Substitutions in a minibinder against UPF0311 protein BJ968_000035

The starting design is a helical minibinder of 93 residues that lies against its target, the UPF0311 protein BJ968_000035 from Actinomycetes, with its first and fourth helices. Every structure and outcome here is a computational prediction, and none comes from an assay.

Target sequence: MNLEEAFRLTIDIVPPVEIGDTPLGRRSLIGASGGTIVGERLNGTLNPGGGDWMLSTADGYSRPDVRHTLTTHDGAVVYFHGGGLIEMNEATLAAIGGQRPSDFGDAYIRLSLTLESGDSRYAWVNESLFVAEGRLLAGPRIEYVVHRLA

Starting design: NEELRELFKKHLDNMLENAKEEFPDDEDEVEEFEKELREIQDLILENEDDESIDEEVEEKLKELKDEFPEFQFYLAVFVIYIFVFKYRRRAKR

Binder helix 4 supplies most of the interface. Its middle covers L93 and I96 on a target helix, its early turns meet target prolines P15, P16 and P140, and its far end reaches target R26, A58 and E90. Binder helix 1 runs alongside, touching target E90, G98 and Q99. All substitutions are in the binder, and each mutant is made from and compared with the working design, the best so far.

1. What does H11N+I80L do? H11 in helix 1 hydrogen-bonds to target E90, and I80 in helix 4 rests on target I96. Prediction: The pair is strongly disfavored by the calculation, which finds no reliable placement for the binder. The shorter asparagine may fall short of E90, or leucine's different branching may fit poorly beside I96.

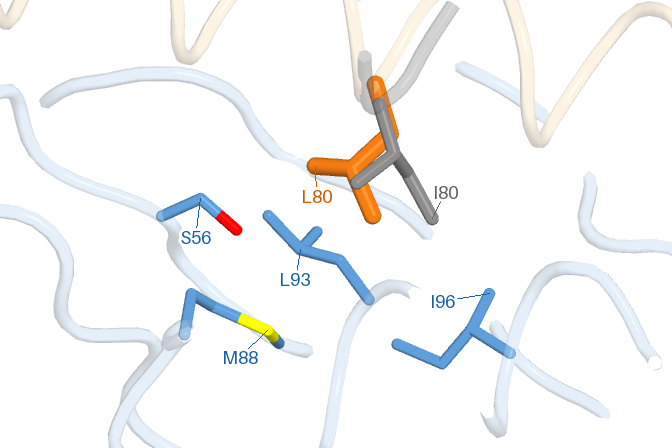
I80L near target M88, L93 and I96, with the old side chain in gray, the new one in orange and target residues in blue. Each close-up shows one of several predicted models, with close polar atoms joined by dashes; the text counts only contacts that most of the models share.

2. How does N14G+N18S fare? These helix 1 asparagines lie against target Q99 and G98, respectively. Prediction: Predicted affinity is higher, and this becomes the working design. G14 only grazes the target, but S18 hydrogen-bonds to the backbone of target G97 and G98, and binder M15 now meets G97. Smaller residues probably let the helix approach a stretch where glycines leave the backbone exposed.

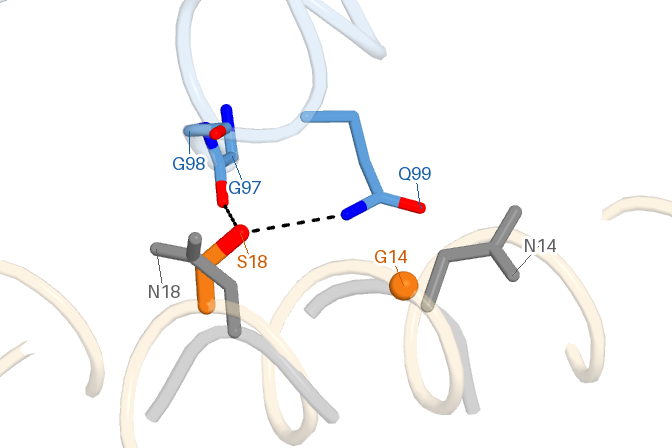
N14G and N18S beside target G97, G98 and Q99.

3. What follows from Y74L+Y81L in helix 4? Y74 brushes target G97, while Y81 leans on target L93 and hydrogen-bonds to its backbone. Prediction: The change is predicted to destabilize the complex severely, leaving no trustworthy binding geometry. Leucine lacks both the ring and the hydroxyl, so losing the Y81 bond is a plausible cause, though Y74 may matter too.

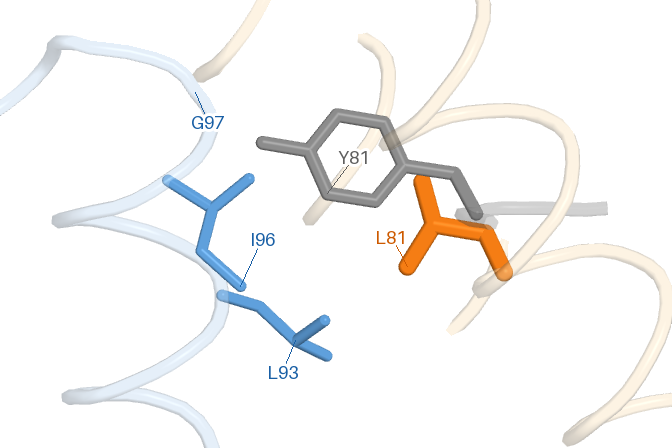
Y81L with target L93, I96 and G97.

4. What is the effect of K10M+K62R? Neither lysine, in helices 1 and 3 respectively, keeps in contact with the target. Prediction: Predicted affinity is essentially unchanged, and the working design stays. The new residues also stay off the target, which probably explains the indifference. Binder Y81 gains a hydrogen bond to the backbone of target G97, with no evident benefit.

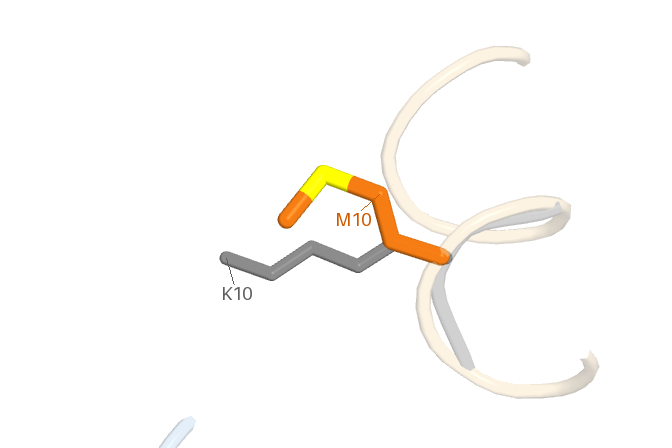
K10M, with no target residue close enough to be drawn.

5. What happens with L7Y+H11M in helix 1? L7 just reaches target E90, to which H11 hydrogen-bonds. Prediction: The mutant is expected to be a weaker binder. Both new side chains meet target L93, and M11 also touches target A94, but the H11 bond is gone, as is the salt bridge from binder R88 to E90. The added nonpolar contact apparently cannot repay depriving that carboxylate of partners.

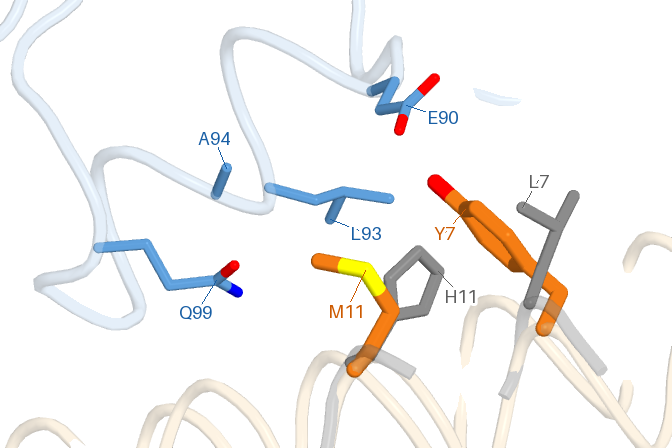
L7Y and H11M near target E90, L93 and A94.

6. How does the complex respond to R5K+I80T? R5 in helix 1 has no lasting target contact, and I80 sits against target I96. Prediction: The pair is favored by the calculation and is carried forward. K5 remains off the interface, and T80 keeps the I96 contact. Threonine retains isoleucine's branching with less bulk and may fit more easily, but the contacts alone do not explain the gain.

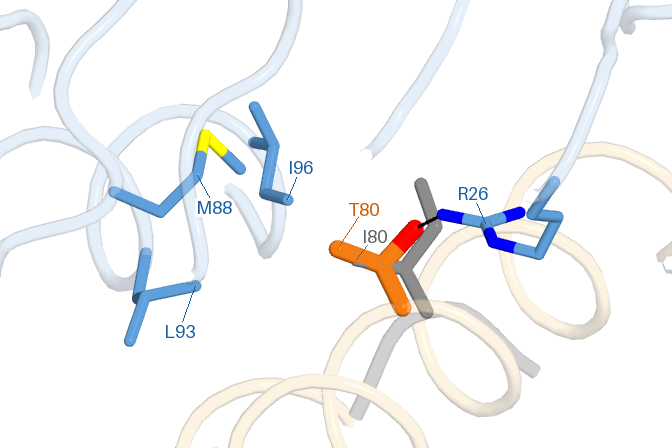
I80T among target R26, M88, L93 and I96.

7. What comes of M15S+A76I? M15 in helix 1 covers target G97, and A76 in helix 4 meets target P16. Prediction: Predicted affinity is much lower, and no dependable complex emerges. Serine may leave a gap over the glycine, while isoleucine may crowd the rigid proline where a methyl group fitted. Either could be responsible.

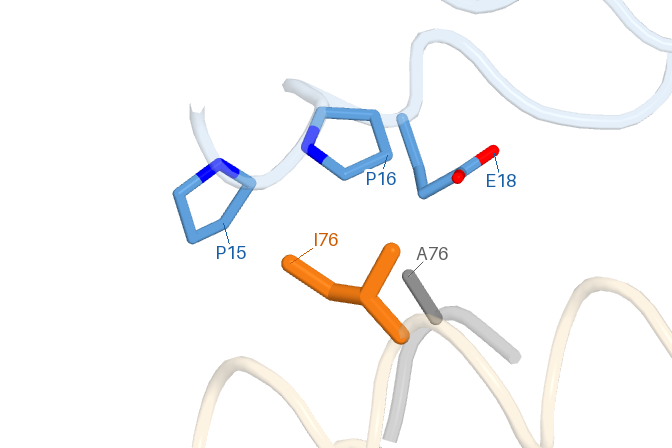
A76I beside target P15, P16 and E18.

8. What does F83H+R88A do to helix 4? F83 lies across target R26, S56 and T57. R88 forms a salt bridge with target E90 and a hydrogen bond to the backbone of target M88. Prediction: The substitutions are expected to reduce affinity. H83 touches only R26, and A88 loses hold of the target. Binder K10 pairs with E90 instead, but this seems not to make up for arginine's combination of charge and backbone bonding.

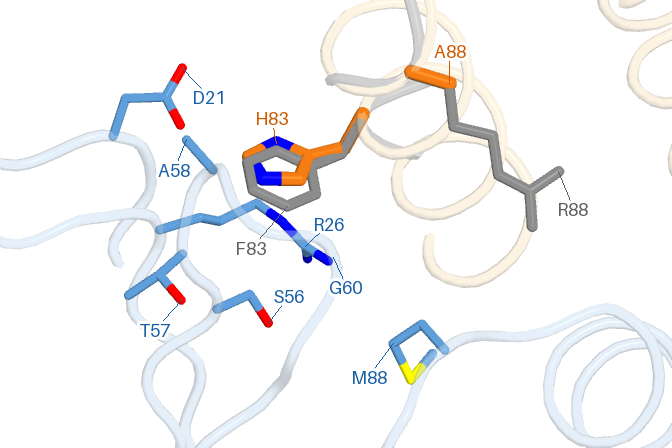
F83H and R88A near target R26, S56, T57 and M88.

9. How does M15Q+F83N compare? M15 rests on target G97, and the F83 ring spans target R26, S56 and T57. Prediction: The calculation heavily disfavors this mutant and cannot place it with confidence. Two nonpolar contacts, one on each helix, are handed to amides, which may be costly to bury. Their separate effects are unknown.

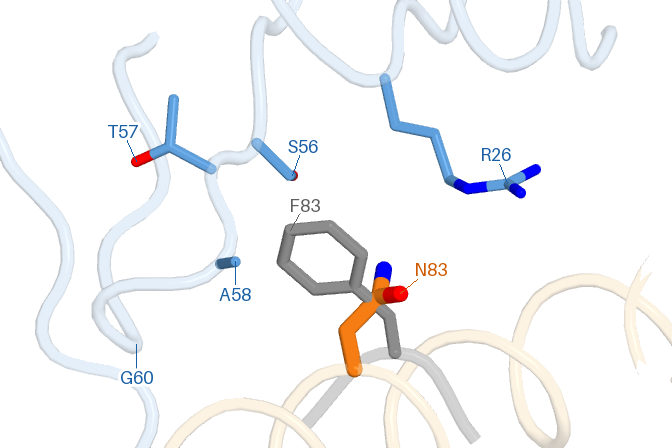
F83N with target R26, S56 and T57.

10. What results from L7K+F73Y+F83H? L7 skims target E90, F73 in helix 4 contacts target P15 and P140, and F83 meets target R26, S56 and T57. Prediction: The trio is predicted to stabilize the complex and becomes the working design. Y73 keeps both prolines and adds a hydrogen bond to the backbone of target I96, a likely contributor. K7 brings positive charge near E90, though it touches only lightly. H83 contacts R26 and S56, and its acceptance here points toward R88A as the liability in mutant 8.

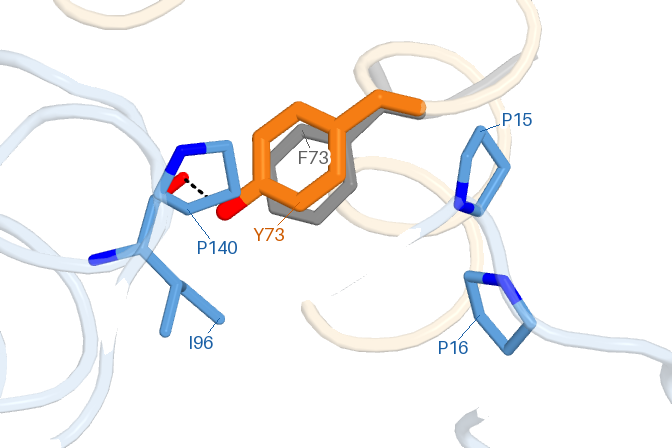
F73Y among target P15, P16, I96 and P140.

11. What about E17R+S18M+E58Q? In helix 1, E17 grazes target Q99, while S18 hydrogen-bonds to Q99 and the backbone of target G97 and G98. E58 in helix 3 is off the interface. Prediction: A weaker binder is expected. R17 and Q58 leave their contacts much as they were, whereas M18 lies against G98 and Q99 without hydrogen bonds. Losing the serine hydroxyl is the likeliest cause.

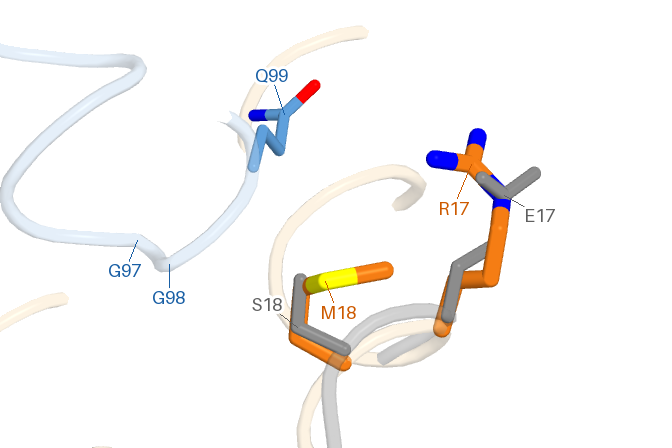
S18M and E17R beside target G97, G98 and Q99.

12. What is the consequence of V77L+R88A? V77 in helix 4 presses against target I96, and R88 bonds to target E90 and the M88 backbone. Prediction: Predicted affinity falls sharply, and the binder's position becomes uncertain. Mutant 8 still docked with R88A, so the longer leucine may add crowding at I96, although the other residues differ between these mutants.

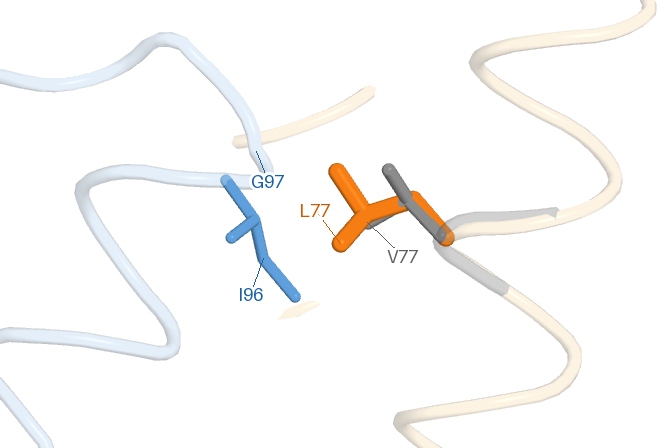
V77L, laid onto the earlier design's pose, with target I96 and G97.

13. How does G14A+V77F+H83L turn out? G14 lightly touches target G97 and Q99, V77 contacts target I96, and H83 meets target R26 and S56. Prediction: This set is expected to reduce affinity greatly, with no credible docked arrangement. As in mutant 12, position 77 grows, which suggests limited room there, but the other substitutions may share the blame.

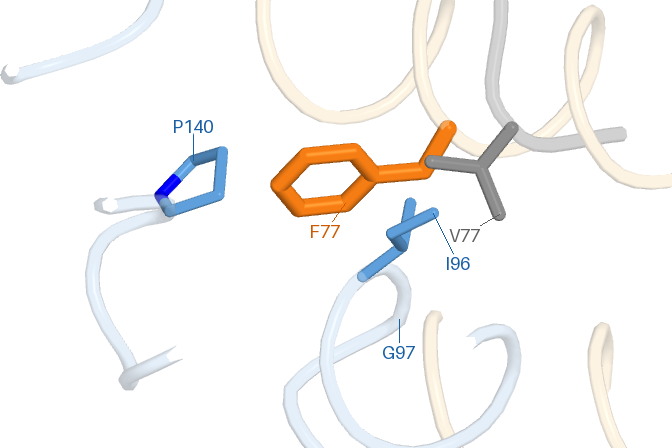
V77F near target I96, G97 and P140.

14. What does T80F+H83D bring? T80 touches target I96, and H83 lies against target R26 and S56. Prediction: The pair is disfavored by the calculation. F80 still meets I96 and D83 forms a salt bridge with R26, but the S56 contact goes, and binder S18 loses its hydrogen bond to target Q99. The bulky ring may shift the binder, and an exposed salt bridge often gains little against water.

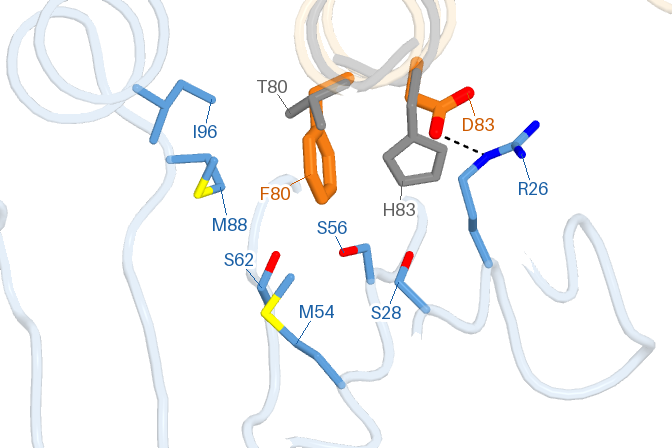
T80F and H83D near target R26, S56 and I96.

15. Where does E58D+H83Y+R88N lead? E58 is clear of the target, H83 contacts target R26 and S56, and R88 bonds to target E90 and the M88 backbone. Prediction: The mutant is expected to be a far weaker binder. D58 stays clear, Y83 adds contact with target T57, and binder H11 settles against E90, but N88 no longer engages the target. Short and neutral, asparagine probably cannot stand in for arginine.

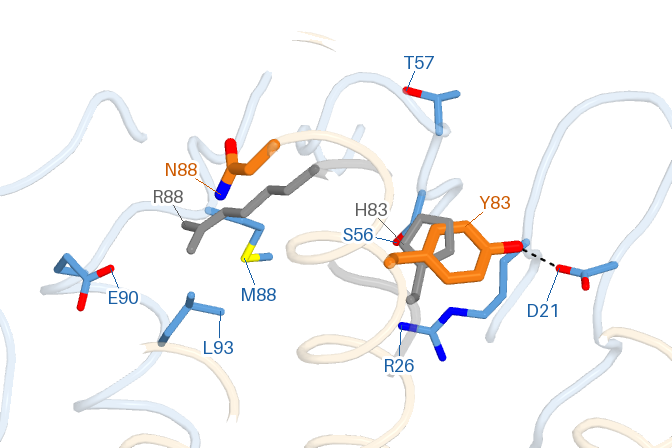
H83Y and R88N with target R26, T57, M88 and E90.

16. What is expected of H11N+G14A? H11 hydrogen-bonds to target E90 and leans on target L93, while G14 skims target G97 and Q99. Prediction: Predicted affinity is lower. A14 touches Q99 and hydrogen-bonds to it through the binder's backbone, but N11 hardly reaches E90 or L93. Losing the histidine's contacts probably outweighs that gain.

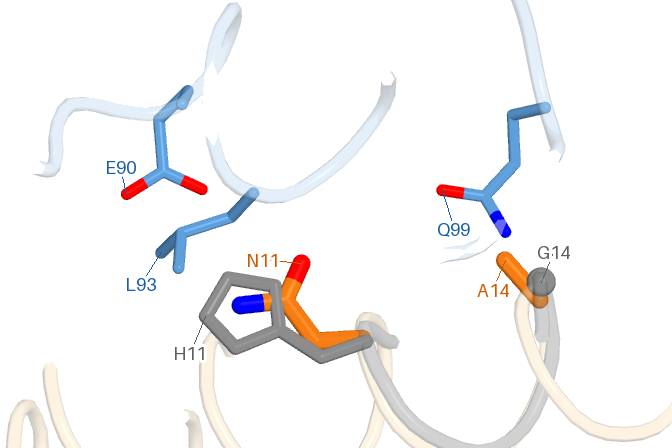
H11N and G14A near target E90, L93 and Q99.

17. How does Y73I+R88Q perform? Y73 lies against target P15 and P140 and hydrogen-bonds to the target I96 backbone. R88 engages target E90 and M88. Prediction: The pair is predicted to destabilize the complex substantially. I73 keeps both prolines and adds target V14 but has no hydroxyl for I96, and Q88 makes no sustained contact. Losing polar anchors at both ends of helix 4 likely explains the drop.

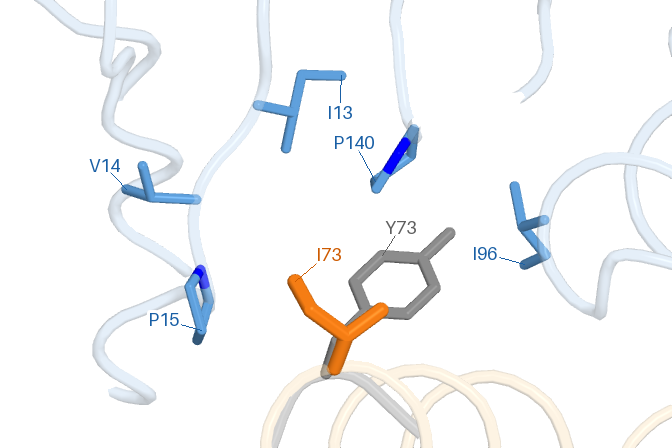
Y73I among target V14, P15, I96 and P140.

18. What changes with Y87N+R93N? Y87 in helix 4 covers target A58, D59 and G60 and hydrogen-bonds to the D59 backbone. Binder R93, at the chain's end, stays off the target. Prediction: The substitutions are expected to enhance affinity and are kept. N87 touches only A58, N93 remains free, and binder S18 gains a hydrogen bond to the target Q99 backbone. The binder may settle slightly differently, but the contacts offer no clear explanation.

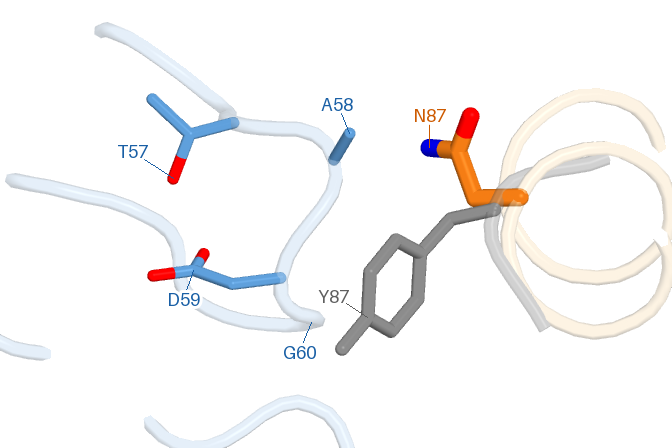
Y87N beside target A58, D59 and G60.

Mutant 18 is the best design overall. It carries R5K+L7K+N14G+N18S+F73Y+I80T+F83H+Y87N+R93N, its interface is modelled with confidence, and its predicted affinity is far higher than that of the starting design.

Final design: NEELKEKFKKHLDGMLESAKEEFPDDEDEVEEFEKELREIQDLILENEDDESIDEEVEEKLKELKDEFPEFQYYLAVFVTYIHVFKNRRRAKN

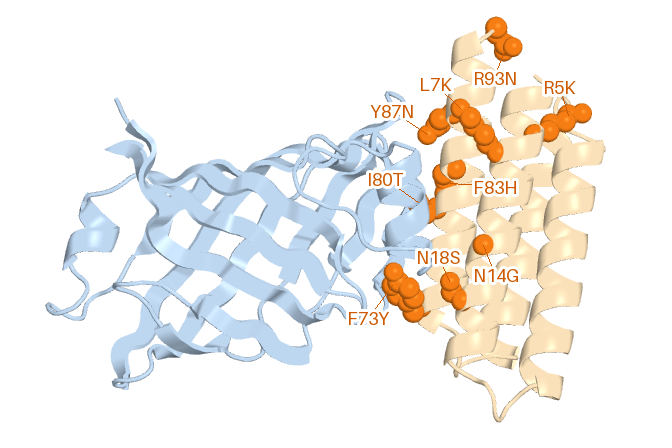
The whole final complex, with the target in pale blue, the binder in pale orange and side chains that differ from the start as orange spheres.

What does this target want from a binder? Since substitutions always came in groups, individual preferences are inferences. The predictions favor a close fit around target L93 and I96, with compact binder residues V77, T80 and V84, and a small A76 facing target P16. They favor tyrosines at binder positions 73 and 81, whose rings cover nonpolar surface while their hydroxyls can bond to the target backbone. Target E90 is best served by binder H11 and R88 together. Along target G97 to Q99, the preferred binder residues are a minimal G14, a nonpolar M15 and a hydrogen-bonding S18. Histidine suffices at binder position 83, against target R26, and position 87 needs no large ring.

The predictions argue against replacing binder R88 or H11, enlarging positions 76, 77 or 80, putting a polar residue at 15, and giving up the hydroxyls at 18, 73 or 81. New contacts elsewhere did not rescue mutants that lost these polar anchors.